Substitutions in a nanobody against MLP-like protein 31

Target, MLP-like protein 31 from Malvaceae: MAQIRKMERQVVIESPADKFYDAFRTKARWIPKMSNGIMTDGKLVQGDWNTVGAIRLWSYVSQGKTEMVKELYESVDDKNKKMVFKMVEGQVLSYYKSWRTVFNIMPFGQGSLVKWSMEFEKQNDDIPDPVEYADFLVTLAKNIDAYLLNV

Starting nanobody: QVQLVETGGGLVQAGGSLRLSCAASGNIFSIYFMGWYRQAPGKQRELVAAIIESGRTFYADSVQGRFTISRDNAKNAVYLQMNSLTPEDTAVYFCNALVASSSSSPLARDYWGQGTQVTVSS

Computed backbone of the complex, before any changes:
């Protein structure tokens, strides 16, 4: 039986929710520039950059190495500022049979709360929880926020 | 490796106050974020207050004006002053920190305390 597990991380950022959401919604191709080096490249493989059904190829640093992932832009809910990305190819799938990343952002105080949810099925019980990918996502959000505050 | 230790929880009557403390120790280069979460029985853990590297503070609507988060950088400590408490504030309160261990690490790691119980009686 498939066993879907979930892991969540939250981080407070200073940027307004609409502005930060727009980095992923309409400016996804420039996320590597905003990432302070933890994402090194992004390419469009299929579809259009900002349209559901797109497949993007991201290069990123994990454990001191560059890894790559093909990511399906699976769904978007603009009203609730929520997006779902499915990993369809990459080194991450050598450890996990399936992986979805859910992005959500909402106002929190005078800033915003970013929520990352990872939904995954491990290849086997010996595979650890994806703590480093969770840490990557939180760091990515902080780096994008810092970028947006300086432009 | 970082450890977070909470203190200051307890039982208090409605309308009363408590002050929670959280001290971080270990290999700390910088702290990007410290915050207080709470989890009531049967509910999901929720963020109630945060202080970021710049010193700016952020609060959930439910605690705005009643709770104050503050920081002592010399001690790597964060505090939560909780005033005008109601039974709905009853929960386990957890300290959380997002910490960089060195200037050369590109990733910040997420740390949690063990939690401290706050019980507000009517």
């Amino acid at each position: 039986m498939a066993q879907i597990r979930k892991m969540e991380r939250q981080v407070v950022i200073e940027s307004p929710a609409d502005k930060f959401y727009d980095a992923f919604r309409t400016k996804a191709r420039w996320i590597p520039k905003m990432s302070n080096g933890i994402m090194t490249d992004g390419k469009l493989v299929q579809g259009d950059w900002n349209t559901v059904g797109a497949i993007r190829l991201w290069s990123y640093v994990s454990q001191g190495k560059t890894e790559m992932v093909k990511e399906l832009y699976e769904s978007v809910d603009d009203k609730n500022k929520k997006m779902v990305f499915k990993m369809v190819e990459g080194q991450v799938l050598s450890y996990y049979k399936s992986w979805r990343t859910v992005f959500n952002i909402m106002p929190f105080g005078q800033g915003s709360l970013v929520k990352w949810s990872m939904e995954f099925e491990k290849q086997n019980d010996d595979i650890p929880d994806p703590v480093e990918y969770a840490d990557f996502l939180v760091t990515l959000a902080k780096n994008i926020d810092a970028y947006l505050l300086n432009v | 490796q970082v450890q977070l230790v909470e203190t200051g929880g307890g039982l208090v009557q409605a309308g009363g106050s408590l002050r929670l403390s959280c001290a971080a120790s270990g290999n700390i280069f910088s702290i990007y974020f410290m915050g207080w979460y709470r989890q009531a029985p049967g509910k999901q853990r929720e963020l109630v207050a945060a202080i970021i590297e710049s010193g700016r503070t952020f609060y959930a609507d439910s605690v705005q004006g009643r709770f104050t988060i503050s920081r002592d950088n010399a001690k790597n400590a964060v505090y939560l002053q909780m005033n005008s408490l109601t039974p709905e504030d009853t929960a386990v309160y957890f300290c959380n920190a997002l910490v960089a261990s060195s200037s050369s690490s590109p990733l910040a790691r997420d740390y949690w305390g063990q939690g401290t119980q706050v019980t507000v009686s009517s």

The site combines strand residues Arg9 to Ile13 and Leu113, a helical face from Val131 to Lys142, and loops bearing Glu14, Ile38 and Phe108 to Gly111. Numbering is sequential along each chain and follows no antibody scheme. Every structure, gain, loss and tie described here is computed rather than measured. Each round modifies the incumbent, the best design so far, and is compared with it.

Round 1 is P106T, which leaves predicted binding about the same. In CDR3, Pro106 rests against target Ile38, whereas threonine only grazes Ile38 and Thr139. The proline's contact seems to contribute little, and the starting design remains the incumbent.

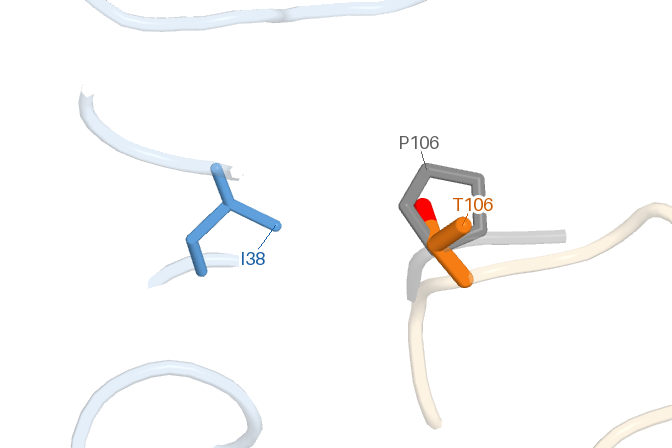
P106T beside target Ile38, with the old side chain gray, the new one orange and target residues blue. Throughout, dashed lines are the polar contacts of just the one model drawn; the text counts only contacts that most of the models share.

In round 2, Y59D makes no appreciable difference in silico and is set aside. Tyrosine and aspartate at this CDR2 position both merely brush target Phe108 and Gly109, so trading a ring for a charge probably disturbs little.

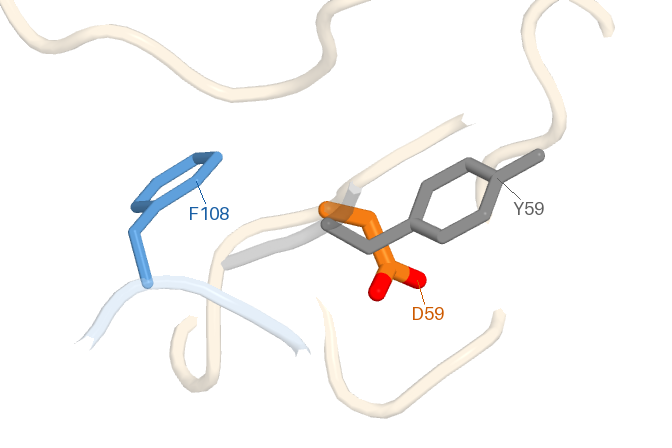
Y59D near target Phe108.

Round 3 tries D110E, and the modelled interface improves. Both acids at this CDR3 position lie against target Arg9 and form a salt bridge with it, but binder Leu98 now also reaches target Val11. The extra methylene may let the loop settle closer to the strand. This design becomes the incumbent.

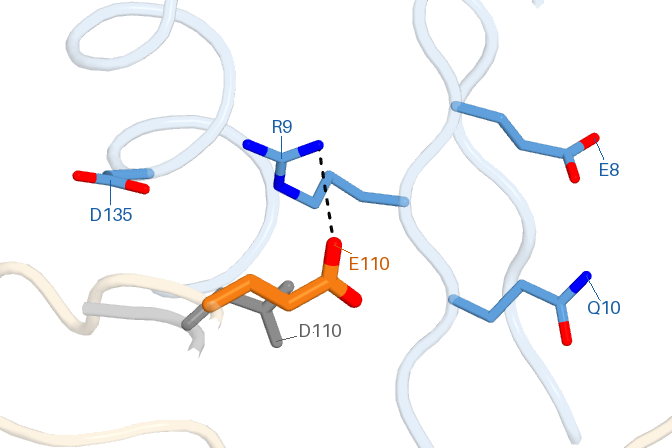
D110E with target Glu8, Arg9, Gln10 and Asp135.

R56Y+L98Y, in round 4, is predicted to bind far more weakly. Previously, CDR2 Arg56 paired with target Glu14, and CDR3 Leu98 sat against target Val11 and Val138. The variant has no reliable pose, so its contacts cannot be read. Lost charge pairing or crowding by the ring at 98 could be responsible, and neither substitution is kept.

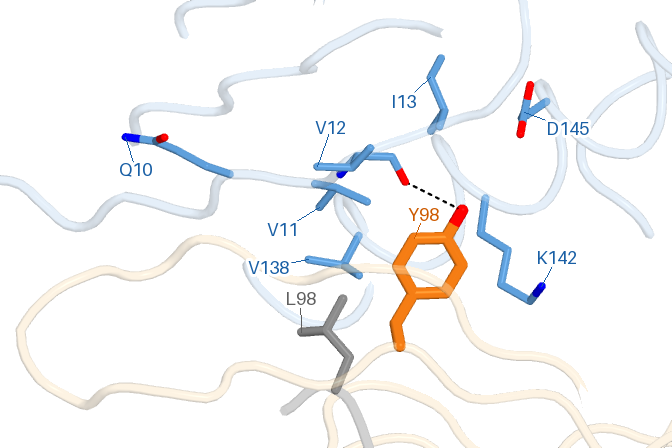
L98Y amid target Gln10 to Ile13, Val138, Lys142 and Asp145.

Round 5 combines F33Q+E110S and is expected to enhance affinity greatly. In CDR1, Phe33 simply leaned on target Val12. Glutamine keeps that contact and adds hydrogen bonds to the Val12 backbone and target Lys142, using an amide that can both donate and accept. Ser110 gives up the salt bridge and scarcely meets target Arg9 or Asp135. Elsewhere, framework Leu47 gains target Leu113, and binder Tyr59 forms a backbone-to-backbone hydrogen bond with target Gly109. The new bonds are a plausible source of the gain, though this round cannot divide the credit between the substitutions. Both pass into the new incumbent.

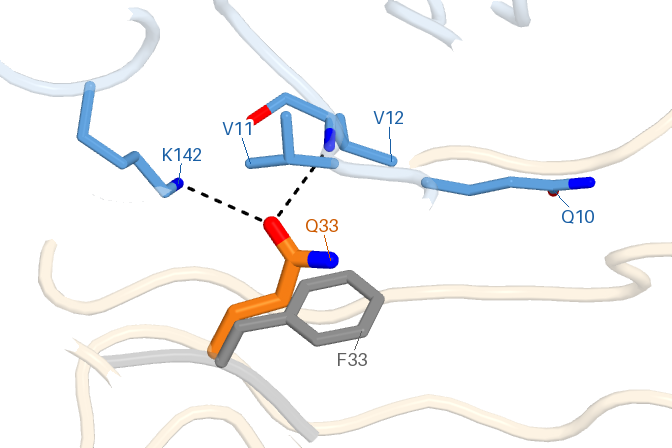
F33Q with target Gln10, Val11, Val12 and Lys142.

With Q33D+E53D in round 6, the modelled interface deteriorates sharply and the pose shifts. Asp33 forms a salt bridge with target Lys142 but loses both the packing and the backbone bond at Val12. Neither acid at CDR2 position 53 engages the target steadily. Binder Ile52 and Val99 pick up target Val12 and Val138, respectively, while framework Tyr37 leaves target Gln10 and binder Leu98 leaves Val11 and Val138. The pair is dropped.

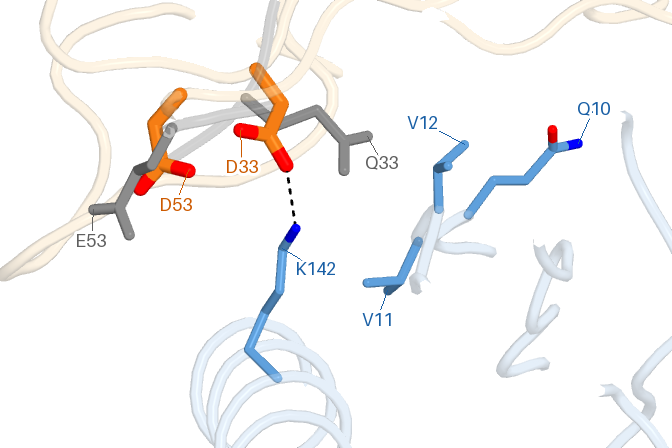
Q33D+E53D, shown with target Gln10, Val11, Val12 and Lys142.

Round 7 takes Q33D alone, which also underperforms by a wide margin in silico. The same contacts come and go, so E53D is not needed for the decline. Aspartate is shorter than glutamine and lacks a side-chain hydrogen-bond donor, and its charge pair with target Lys142 apparently cannot make up for leaving the strand. Gln33 stays.

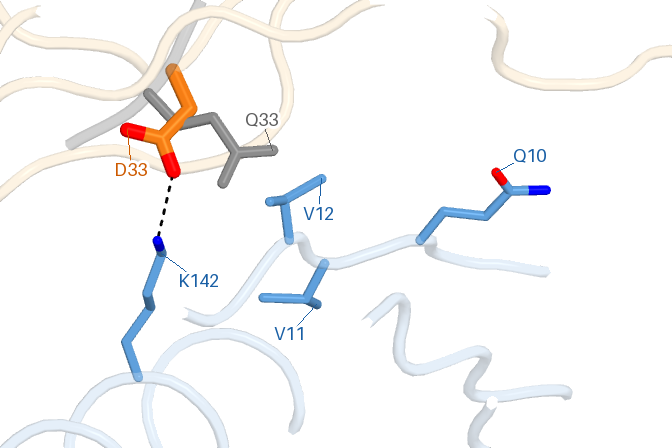
Q33D with target Gln10, Val11, Val12 and Lys142.

Y59F, in round 8, leaves expected affinity essentially unchanged. Phe59 only skims target Phe108 and Gly109, without the backbone bond to Gly109, and binder Ala50 slips off target Val12. Those contacts appear dispensable here, and the incumbent stands.

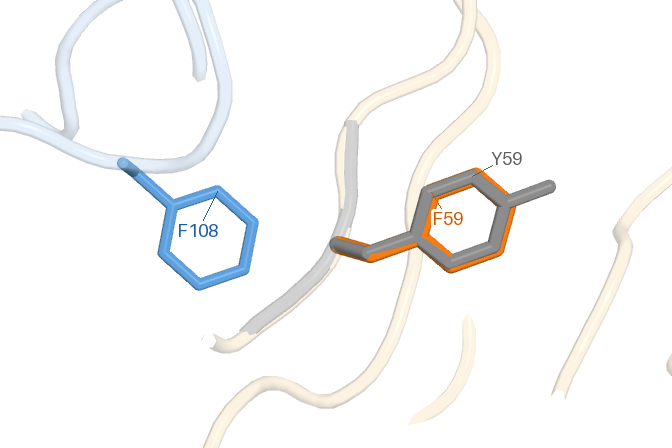
Y59F near target Phe108.

Round 9 introduces Y32D, a tie in silico that is not carried forward. Like tyrosine, aspartate at this CDR1 position lies against target Lys142, and no salt bridge appears despite the opposite charges. Binder Gln33 loses its hydrogen bond to that lysine, which suggests that this bond is not essential.

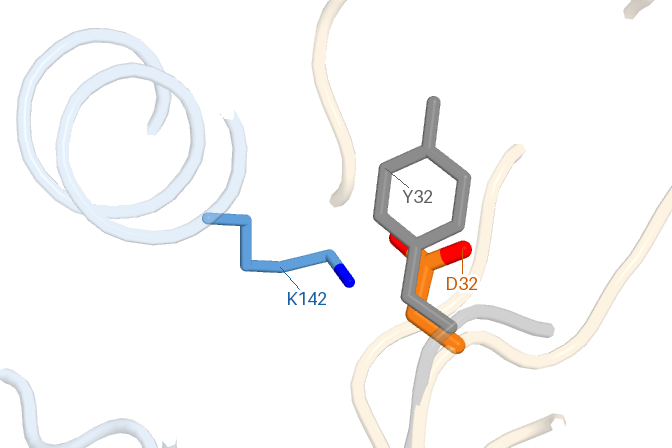
Y32D beside target Lys142.

In round 10, A50L is predicted to bind more weakly. Leucine at this CDR2 position touches target Val12 just as alanine does, but the bonds from binder Gln33 to target Lys142 and from binder Tyr59 to target Gly109 disappear. Each was lost earlier without penalty, so extra bulk beside Val12 may be the underlying problem. Ala50 is retained.

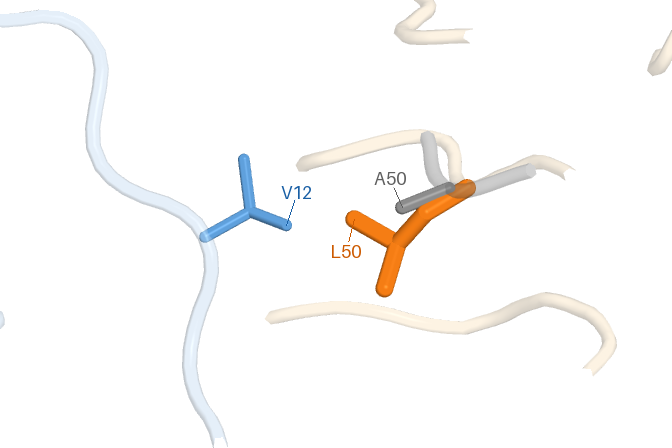
A50L against target Val12.

For L98I in round 11, predicted binding holds level. Isoleucine meets target Val11 and Val138 as leucine does, so this hydrophobic patch seems to accept either branching pattern. The incumbent keeps leucine.

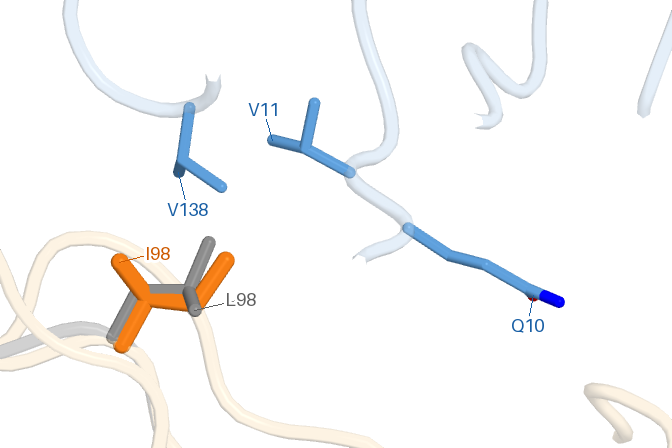
L98I with target Gln10, Val11 and Val138.

Round 12 tests Q33L, which is expected to reduce affinity severely. Leucine still contacts target Val12 but cannot make glutamine's hydrogen bonds. Binder Tyr59 also loses its bond to target Gly109, and binder Leu98 and Leu107 lose target Val11 and Asp135, respectively. With phenylalanine, aspartate and leucine all lacking the bond to the Val12 backbone, that bond is the likeliest reason glutamine suits the position. Gln33 remains.

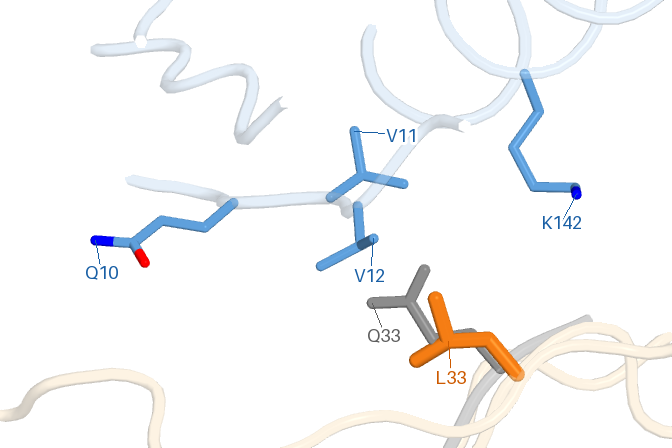
Q33L with target Gln10, Val11, Val12 and Lys142.

F58L+L107I, in round 13, substantially underperforms in silico and is discarded. In CDR2, Phe58 spans target Val12, Phe108, Gln110 and Gly111, while the smaller leucine holds only Val12 and Phe108. In CDR3, Ile107 preserves leucine's contacts with target Ile38, Asp135, Phe136 and Thr139 but misses Glu132. Binder Leu47 and Arg109 also lose target Leu113 and Val131, respectively. Packing thins on both sides of the site, and either substitution could account for the drop.

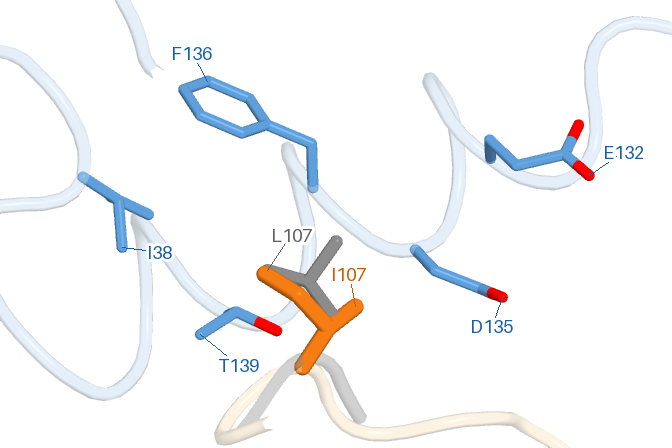
L107I among target Ile38, Glu132, Asp135, Phe136 and Thr139.

Round 14 brings I52T, with little change in predicted affinity. Threonine keeps this CDR2 position against target Glu14 and adds a hydrogen bond to it. Binder Ser54 also bonds to Glu14, and binder Phe58 now touches it. Meanwhile, the bonds from binder Gln33 to target Lys142 and binder Tyr59 to target Gly109 vanish. Gains and losses may cancel, and Ile52 stays.

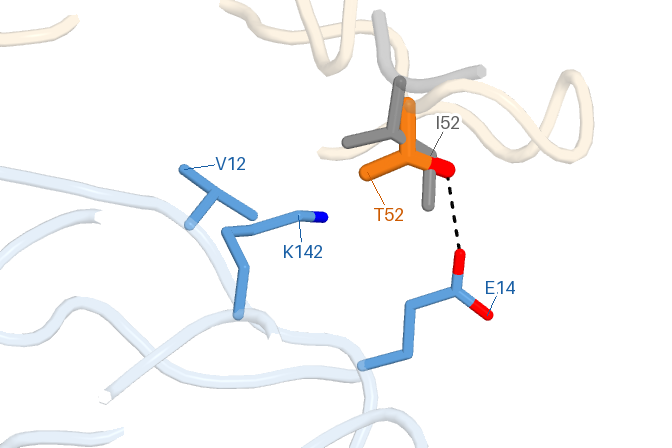
I52T with target Val12, Glu14 and Lys142.

Y32V, in round 15, performs on a par with the incumbent in silico and does not replace it. Valine rests on target Lys142 as tyrosine and aspartate do, suggesting that this contact asks for no particular chemistry.

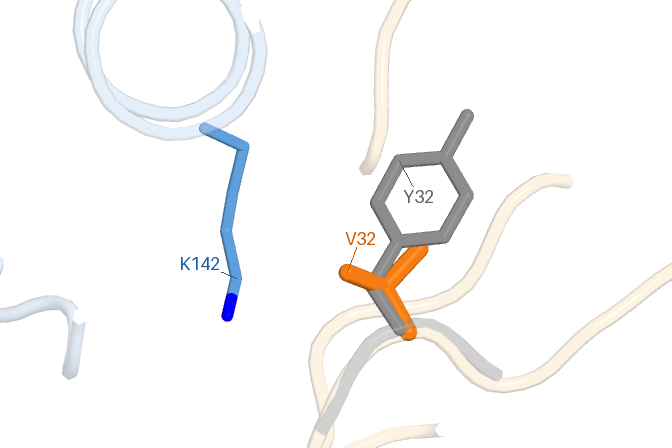
Y32V beside target Lys142.

Round 16 makes A108K, and the modelled interface deteriorates. Lysine preserves this CDR3 position's backbone hydrogen bond to target Thr139, lies along Thr139 and Lys142, and bonds to Asn143. Framework Tyr37 and Arg45 also gain hydrogen bonds with target Gln10. However, binder Gln33 loses the target Val12 backbone, while binder Leu98 and Arg109 lose target Val11 and Val131, respectively. The long side chain, which brings a positive charge near Lys142, may unseat contacts worth more than those it adds. Ala108 is kept.

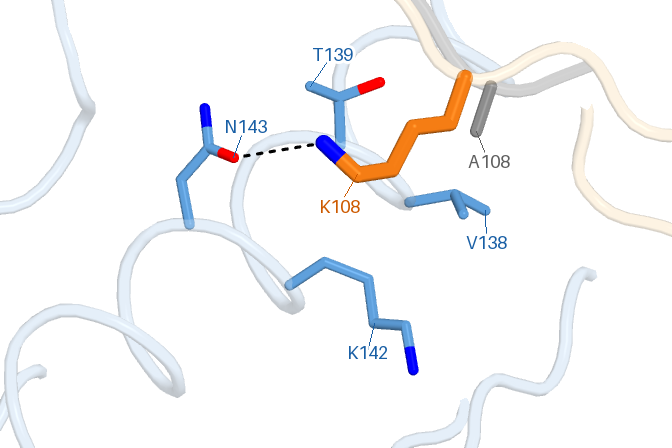
A108K with target Val138, Thr139, Lys142 and Asn143.

The best design overall comes from round 5 and differs from the start by F33Q+D110S. It has a confidently modelled interface and is predicted to bind far more tightly than the starting nanobody.

Final nanobody: QVQLVETGGGLVQAGGSLRLSCAASGNIFSIYQMGWYRQAPGKQRELVAAIIESGRTFYADSVQGRFTISRDNAKNAVYLQMNSLTPEDTAVYFCNALVASSSSSPLARSYWGQGTQVTVSS

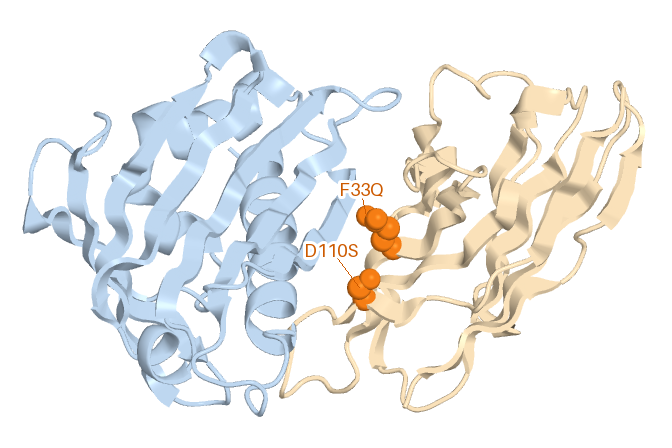
The final complex, with the target pale blue, the binder pale orange and side chains that differ from the start as orange spheres.

Against this target, the predictions favor glutamine at binder position 33, bonded to the target Val12 backbone, and a branched aliphatic residue at 98, between target Val11 and Val138. Both the backbone bond and the Val11 contact are missing from several designs with weaker predicted binding. Small side chains are preferred at binder positions 50 and 108. Phe58 across the target's 108–111 loop, Leu107 on its helix and Arg56 paired with its Glu14 are best retained, although each was changed only alongside another residue.

Binder positions 32, 52, 59 and 106 tolerate the alternatives tried, and serine serves at 110 alongside Gln33, without a salt bridge to target Arg9. The models argue against an acidic or purely hydrophobic residue at 33, added bulk at 50, lysine at 108, and new polar contacts that come at the expense of the hold on target Val11 and Val12.